A tryptophan on a short helix is the most distinctive residue of this site on a bacterial DUF5666 domain-containing protein. The binder is a helical miniprotein of 92 residues. All structures and binding outcomes here are computer predictions, not measurements.

Target: MCLSAQPKGERATIKGEVVDMWCYLEGGDRGAAKKDCATACAKAGNPIAILDANGNLYVAAGLQDHQPGQKLLVSKMSDEVTVTGTLVKKGGVQMIYVDSVR

Starting binder: SSRENVRRALREGPPEFRNGPPVVREIIEESAESRATTARDARHQYYGHIARAERAGVPEEQLDELRAVVAILLLLNLEENRRRAARAAARG

Structure prediction before any mutation:
Amino acid sequence: MCLSAQPKGERATIKGEVVDMWCYLEGGDRGAAKKDCATACAKAGNPIAILDANGNLYVAAGLQDHQPGQKLLVSKMSDEVTVTGTLVKKGGVQMIYVDSVR
Amino acid sequence: SSRENVRRALREGPPEFRNGPPVVREIIEESAESRATTARDARHQYYGHIARAERAGVPEEQLDELRAVVAILLLLNLEENRRRAARAAARG
């Protein structure tokens, strides 16, 4: 039996802007003017991240078949959201396994 | 440096990456050693790596983690490779 990995970490609620991680880290792309580009890139498979007001970047991930973090967030690129999920740090990189978005 | 610590931690990865299909380890190592100097090249490497993992049958839950790890490794290397190129240009 292949068991799905359970995220190890603490429950967290974070508020921030949904960004295309590639474009944001590469050239600072964010905000409403970039929404269409970010949406196309996310649909192409670019990682999605939440950028909070302090500049912290949380890479969005999901291990659940029916509600992966990417699918929950792709319609909300450039929007400010509040994400609830499990925060996991891997080598200094912050990943949030998304349970809900509002 | 903190960047090197992050790169090392991501290369080692969680046990399921080390104990899983060889393609996952290969992709992580190739990402950690990427020489891309443009965002376009790094993105092409990313898409190619993920497509390889999909063709190899890597489970969807592992693909989520792999996407994040590969993307971060490629972006860290892209930044470092650009700095190296800029330093070389300044000397020339």
């Amino acid at each position: 039996m292949c068991l799905s990995a359970q995220p190890k970490g603490e429950r967290a609620t974070i508020k921030g802007e949904v960004v295309d991680m590639w474009c944001y880290l590469e050239g600072g792309d964010r905000g409403a003017a970039k929404k269409d580009c970010a949406t196309a890139c996310a649909k192409a498979g670019n990682p999605i991240a939440i950028l909070d007001a302090n500049g912290n970047l949380y890479v969005a991930a999901g291990l659940q078949d029916h509600q992966p973090g990417q699918k929950l967030l792709v319609s909300k690129m450039s929007d400010e959201v509040t994400v609830t999920g499990t925060l996991v740090k891997k080598g200094g990189v912050q990943m949030i396994y998304v349970d809900s978005v509002r | 440096s903190s960047r090197e610590n992050v790169r090392r931690a991501l290369r080692e990865g969680p046990p399921e990456f080390r104990n899983g299909p060889p393609v996952v380890r290969e992709i992580i190592e190739e990402s950690a050693e990427s020489r891309a100097t443009t965002a376009r090249d790094a993105r092409h490497q990313y898409y190619g790596h993920i497509a390889r993992a999909e063709r190899a049958g890597v489970p969807e839950e592992q693909l989520d983690e792999l996407r994040a790890v590969v993307a971060i490794l490629l972006l860290l290397n892209l930044e470092e490779n650009r700095r190296r190129a800029a330093r070389a240009a300044a000397r020339g």

At the start, Ala42, Arg43 and Tyr46 on binder helix 4 and Ala71, Leu74 and Leu75 on helix 5 surround that tryptophan, target Trp22. Each mutant is compared with the working design, the best one so far.

## Mutant 1

Q: Are Glu61Met, Asp64Ser and Ala71Glu together predicted to help or hurt binding?

A: They hurt. In helix 5, Glu61 touches target Leu63, Asp64 touches target Gly62, and Ala71 rests on target Trp22 and Pro47. The mutant has no reliable bound structure. Burying a charge at 71 is a plausible cause, though it is not tested alone.

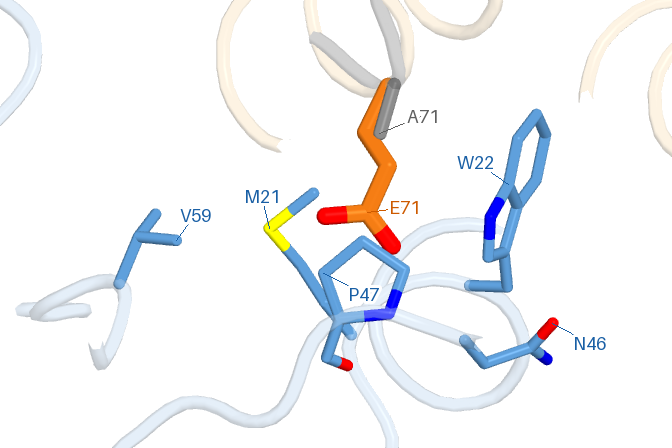
Ala71Glu overlaid on the earlier pose near target Trp22 and Pro47, with the old side chain gray, the new one orange and target residues blue. Each close-up shows one of several predicted models, with close polar atoms joined by dashes; a bond that most other predictions lack is treated as absent in the text.

## Mutant 2

Q: Is the prediction for Asp64Gln, Leu75Ser and Arg82His better, worse or a tie?

A: Worse. Of these helix 5 residues, Leu75 covers target Trp22 and Leu25, Asp64 meets target Gly62, and Arg82 has no lasting contact. The mutant cannot be placed with confidence, perhaps because a small, polar serine leaves the hydrophobic patch uncovered.

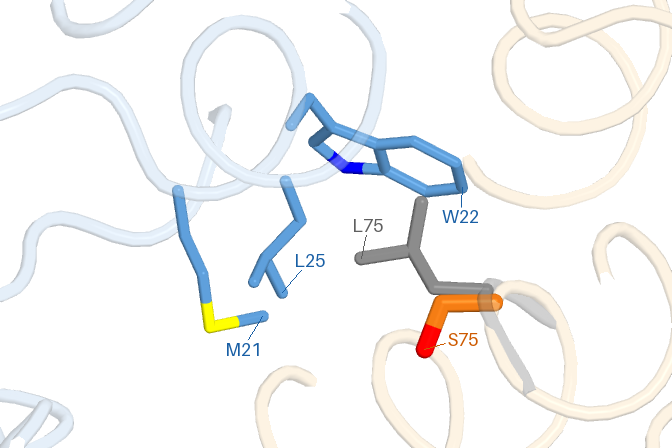
Leu75Ser overlaid on the earlier pose beside target Met21, Trp22 and Leu25.

## Mutant 3

Q: Do Gln45Glu, Gln62Met and Glu79Gln make the modelled association less stable?

A: No, stability is about the same. Positions 45 (helix 4) and 62 (helix 5) stay off the target, while Gln79 gains contact with target Gly92. The binder shifts, bringing Leu75 and Leu76 onto target Val93, but Ile72 leaves that valine and Leu75 leaves target Leu25. Gains and losses may cancel, and the starting design stays.

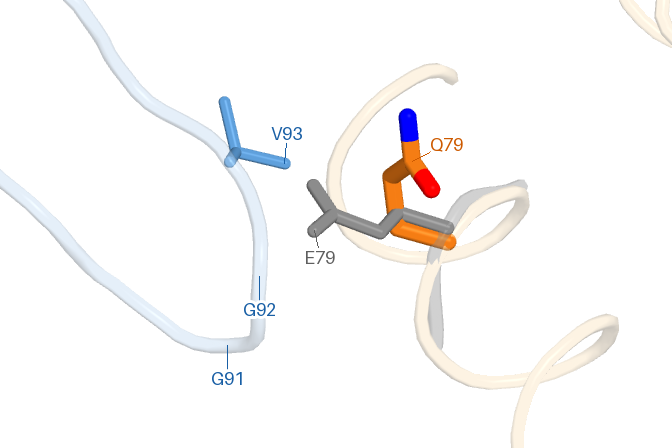
Glu79Gln near target Gly91, Gly92 and Val93, with the old binder overlaid on the new pose.

## Mutant 4

Q: Does the Leu75Ser and Leu78Lys version have improved predicted binding?

A: No, it declines. Leu75 again gives up its hold on target Trp22 and Leu25, whereas Leu78, a turn along the helix, has no stable contact to lose. No dependable complex emerges. Both mutants with Ser75 fare this way, which suggests, without proving, that 75 needs a hydrophobic side chain.

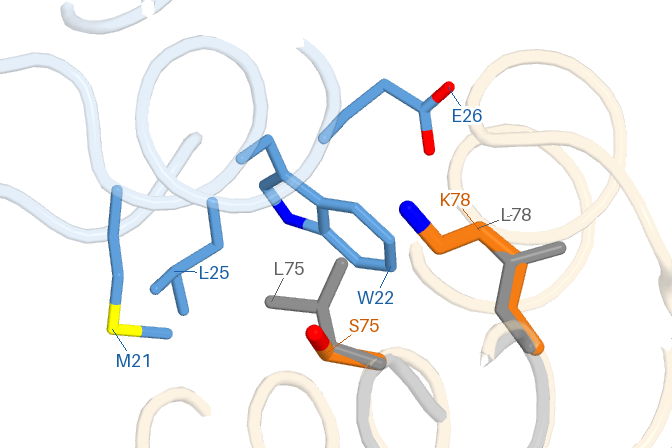
Leu75Ser and Leu78Lys overlaid on the earlier pose near target Met21, Trp22, Leu25 and Glu26.

## Mutant 5

Q: Would Ile72Val, Leu76Val and Glu79Gln be expected to raise or lower binding?

A: Raise it, most likely. Ile72 lies against target Met21 and Val93; in the shifted pose, Val72 sits on the target's strand residues Val59, Val93 and Met95. Positions 76 and 79, previously free, now reach target Val93, Gln79 only faintly. Binder Leu75 trades target Leu25 for Val93, and Arg43 settles against target Glu26. Shorter side chains may seat helix 5 more snugly, though the credit belongs to the set. This becomes the working design.

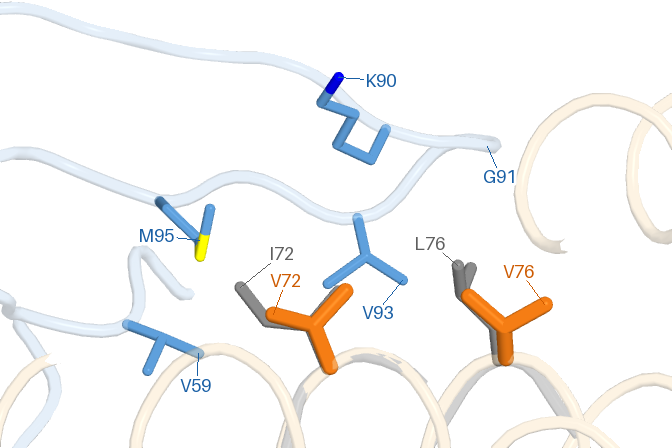
Ile72Val and Leu76Val near target Val59, Val93 and Met95, with the old binder overlaid on the new pose.

## Mutant 6

Q: Does Glu65Gln help or hurt predicted binding?

A: Neither. Glu65, early in helix 5, only grazes target Leu63 and Tyr97, and after a shift in pose Gln65 only grazes target Gln64. The charge seems to matter little in so loose a contact. Glu65 stays.

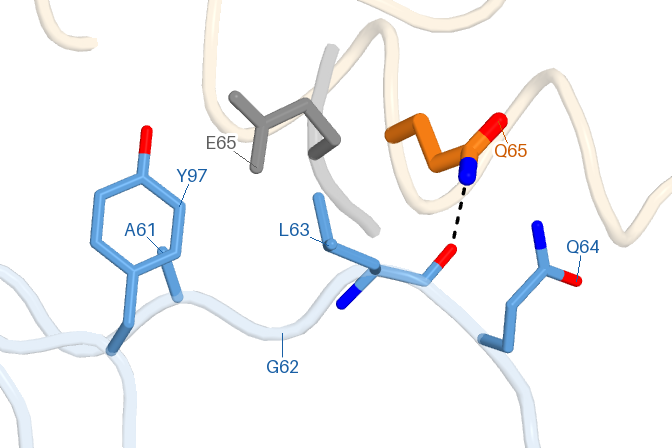
Glu65Gln beside target Leu63, Gln64 and Tyr97.

## Mutant 7

Q: Do His44Glu, Ala56Glu and Val72Ile come out better, worse or tied in the prediction?

A: Worse. Positions 44 and 56, on helix 4, remain out of contact. Ile72 keeps valine's contacts with target Val59 and Met95 but loses Val93, and as the binder shifts, Arg43 stops packing against target Glu26. The extra methyl group may spoil the fit, although the new glutamates could also contribute.

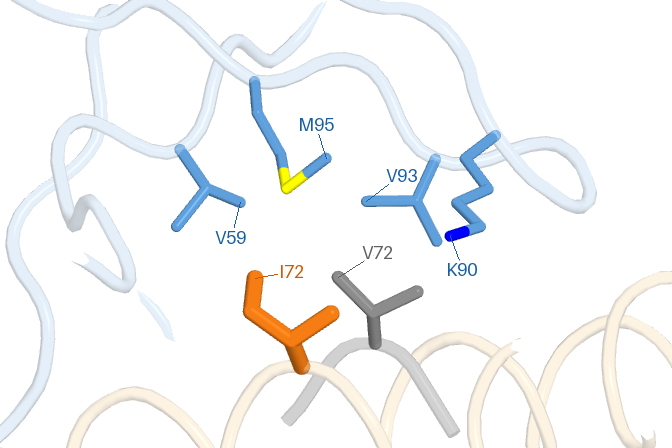
Val72Ile among target Val59, Lys90, Val93 and Met95.

## Mutant 8

Q: Is the association predicted to be less stable with Val6Phe, Asp64Ala and Ala68Pro?

A: No, it is much the same. Position 6, on helix 1, is clear of the target either way. Ala64 loses the aspartate's contact with target Pro68, while the binder's new proline touches target Ala61 just as alanine does. The contact at 64 therefore looks dispensable. None of these is kept.

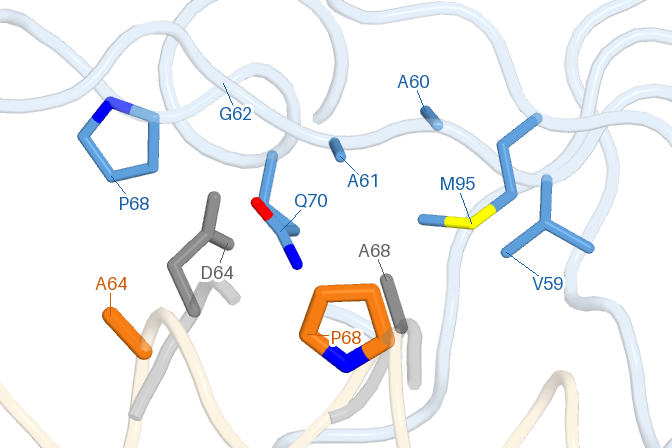
Ala68Pro and Asp64Ala near target Ala61, Gly62 and Pro68.

## Mutant 9

Q: Compared with the working design, does Tyr46Trp improve modelled binding?

A: No, it is on a par. Tyr46 lies against target Trp22 and Pro47 and hydrogen-bonds to the backbone of target Gly45. Tryptophan keeps the packing and adds target Asn46, but the hydrogen bond goes, as does binder Leu74's contact with Trp22. A broader ring may offset those losses. Tyr46 stays.

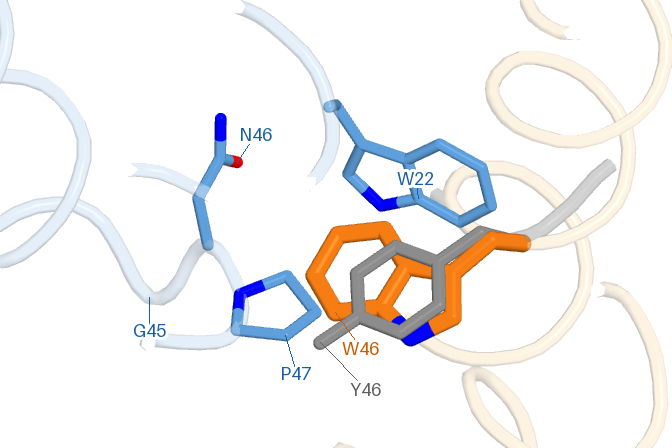
Tyr46Trp against target Trp22, Gly45, Asn46 and Pro47.

## Mutant 10

Q: Should Asp64Met, Arg67Asn and Ala71Met raise or lower expected binding?

A: Lower it, and by a lot. Asp64 touches target Pro68, Arg67 brushes target Gly45 and Gln70, and Ala71 fits against target Met21 and Pro47. The mutant yields no trustworthy pose. Together with Glu71 in mutant 1, this suggests little room at 71, though both come with other replacements.

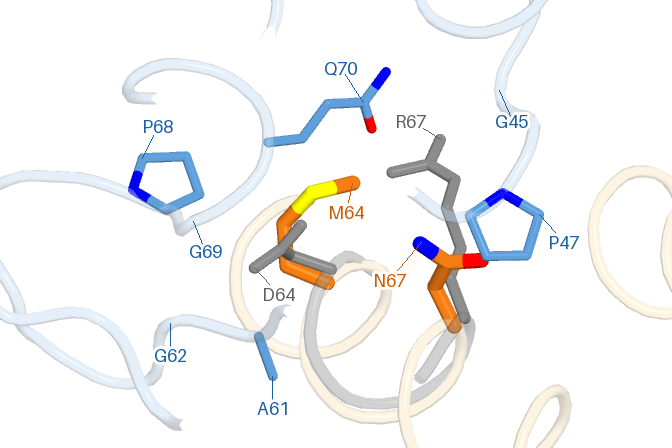
Asp64Met and Arg67Asn overlaid on the earlier pose near target Gly45, Pro68 and Gln70.

## Mutant 11

Q: Do Arg8Asn and Leu74Phe hurt or help computed binding?

A: Neither. Position 8, on helix 1, has no settled contact before or after. Phe74 leans on target Trp22 as leucine does, so either hydrophobic side chain seems to serve. Binder Val72, Leu75 and Val76 pick up target Lys90, Leu25 and Gly91 respectively, without clear benefit. The working design stands.

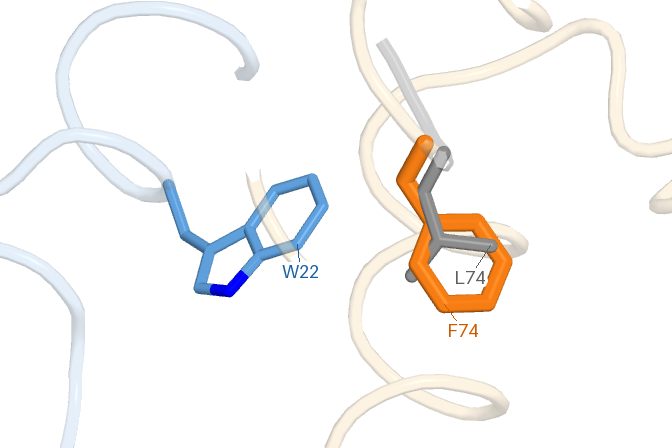
Leu74Phe beside target Trp22.

## Mutant 12

Q: Better, worse or tie: what is predicted for Asn5Gln, Arg43Val and Asp64Asn?

A: Far worse. Arg43 lays its long chain against target Trp22 and forms a salt bridge with target Glu26. Valine keeps only the tryptophan contact, and the binder shifts. Asn64 loses target Pro68, and position 5 stays out of contact. Since mutant 8 tolerates losing the Pro68 contact, the missing salt bridge is the likelier cause.

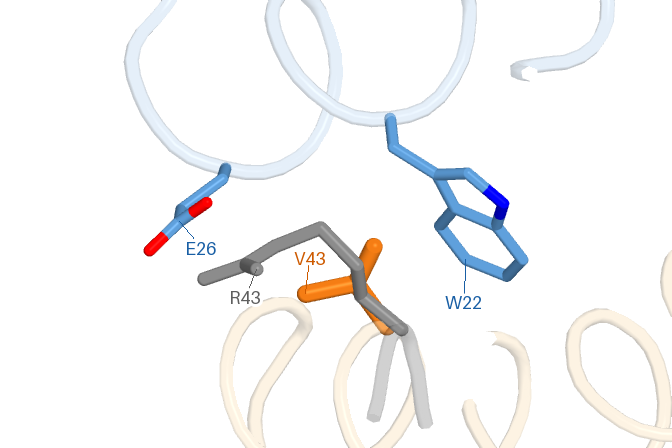
Arg43Val beside target Trp22 and Glu26.

## Mutant 13

Q: Does Ala68Leu destabilize the modelled association?

A: No, it becomes more stable. Ala68 reaches only target Ala61, while leucine extends to target Met95 too, probably filling hydrophobic space over the strands. The pose adjusts: binder Leu75 regains target Leu25, Val76 meets target Gly91, and Arg40 takes over the packing on target Glu26 from Arg43, which keeps its salt bridge. Leu68 joins the working design.

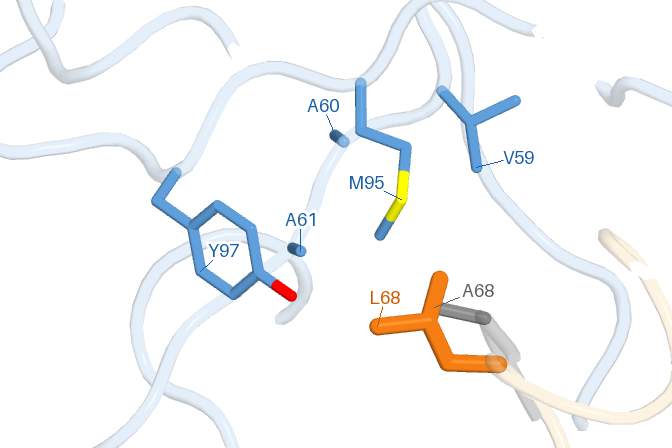
Ala68Leu near target Val59, Ala61 and Met95.

## Mutant 14

Q: Is predicted binding improved in the Ala42Phe and Asp64Gln version?

A: No, it declines. Phe42 touches target Trp22, as alanine does. Asp64 skims target His66 and Gln67, whereas Gln64 hydrogen-bonds to Gln67 and rests on target Pro68. These added contacts do not explain the decline; the bulky ring may crowd the tryptophan.

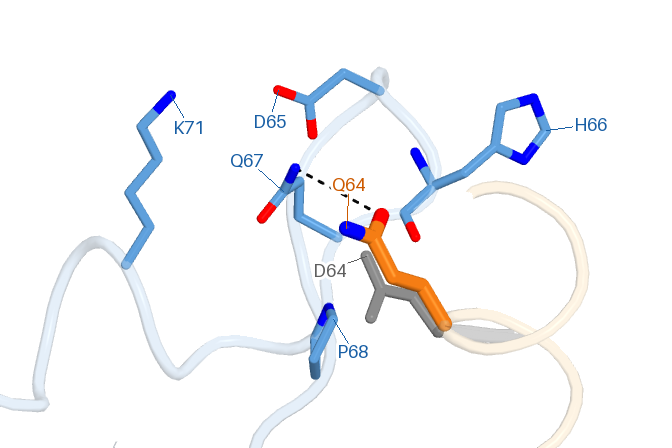
Asp64Gln beside target His66, Gln67 and Pro68.

## Mutant 15

Q: Would His44Gln and Gln62Met be expected to raise or lower binding?

A: Raise it, most likely. Neither position touches the target steadily, before or after. Binder Glu65 gains a hydrogen bond to the backbone of target His66, so the effect may be indirect, but the contacts leave the cause unclear. Met62 also appears in the tied mutant 3. Both replacements enter the working design.

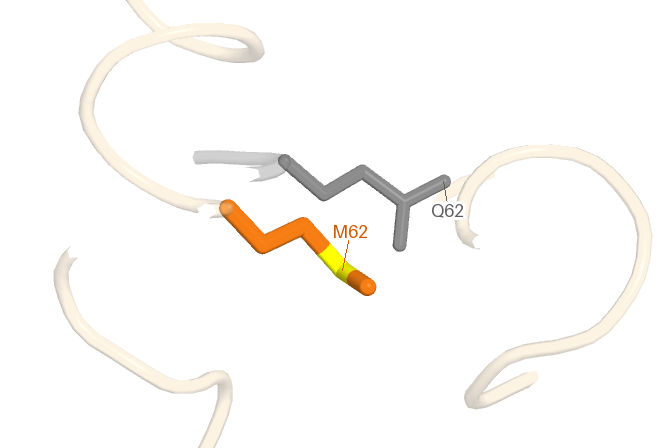
Gln62Met, with no target residue near enough to be drawn.

## Mutant 16

Q: Is Leu74Glu predicted to hurt or help binding?

A: It hurts badly. Glu74 still touches target Trp22, but puts a carboxylate where leucine or phenylalanine offers a nonpolar surface, probably at a cost in shed water. Earlier in helix 5, Asp64 loses target Pro68, and Glu65 loses its packing and hydrogen bond with target His66. Leu74 stays.

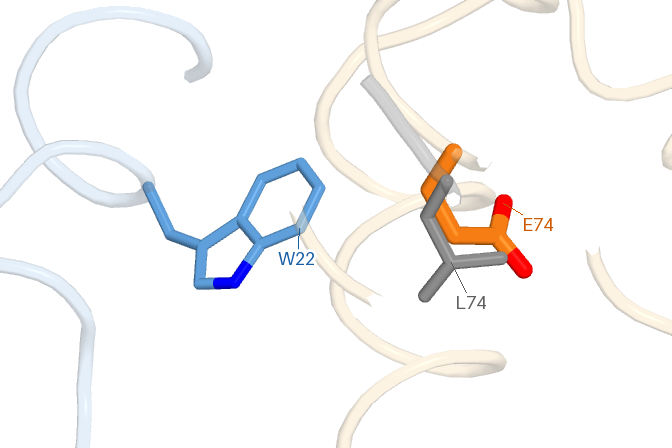
Leu74Glu beside target Trp22.

## Mutant 17

Q: Is the modelled result of Ala42Arg and Arg43Leu better, worse or a tie?

A: Far worse. Ala42 and Arg43 both lie on target Trp22, and Arg43 pairs with target Glu26. The mutant finds no convincing pose. Leucine cannot form the salt bridge, and arginine may be too large at 42. That fits mutants 12 and 14, though neither replacement is isolated.

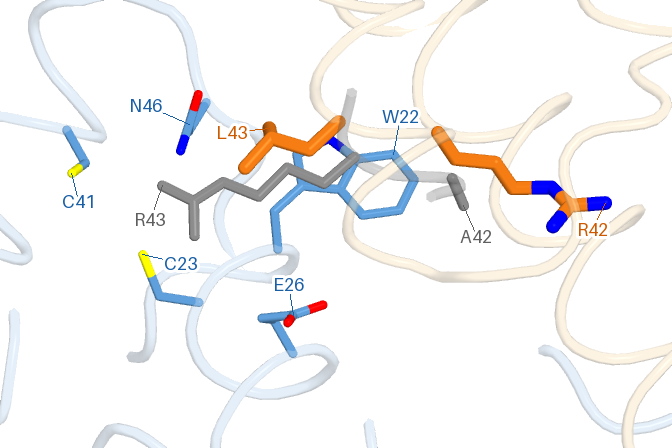
Arg43Leu and Ala42Arg overlaid on the earlier pose near target Trp22, Glu26 and Asn46.

## The overall design

The best design is mutant 15, carrying His44Gln, Gln62Met, Ala68Leu, Ile72Val, Leu76Val and Glu79Gln. Its predicted binding is far better than the starting design's, and its interface is modelled with confidence.

Final binder: SSRENVRRALREGPPEFRNGPPVVREIIEESAESRATTARDARQQYYGHIARAERAGVPEEMLDELRLVVAVLLLVNLQENRRRAARAAARG

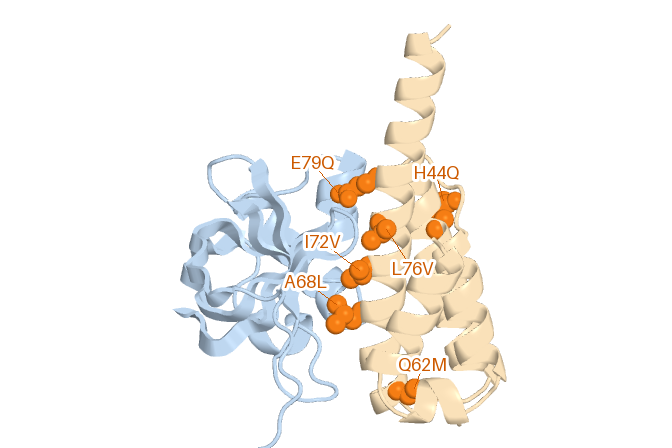
The final complex, with the target pale blue, the binder pale orange and side chains that differ from the start as orange spheres.

## What this target wants

The predictions favor a close, largely nonpolar wrap around target Trp22: a small residue at binder position 42, an aromatic at 46, and leucine or phenylalanine at 74. Beside these, they favor a small Ala71 against target Pro47 and a hydrophobic Leu75 across target Met21, Leu25 and Val93. Over the target's strands they prefer Leu68, reaching Ala61 and Met95, with compact valines at 72 and 76. Among polar contacts, the best supported is binder Arg43's salt bridge with target Glu26.

The clearest thing to avoid is a negative charge at 74. Mutants with several replacements also argue against bulk at 42 or 71, serine at 75, and losing the arginine at 43.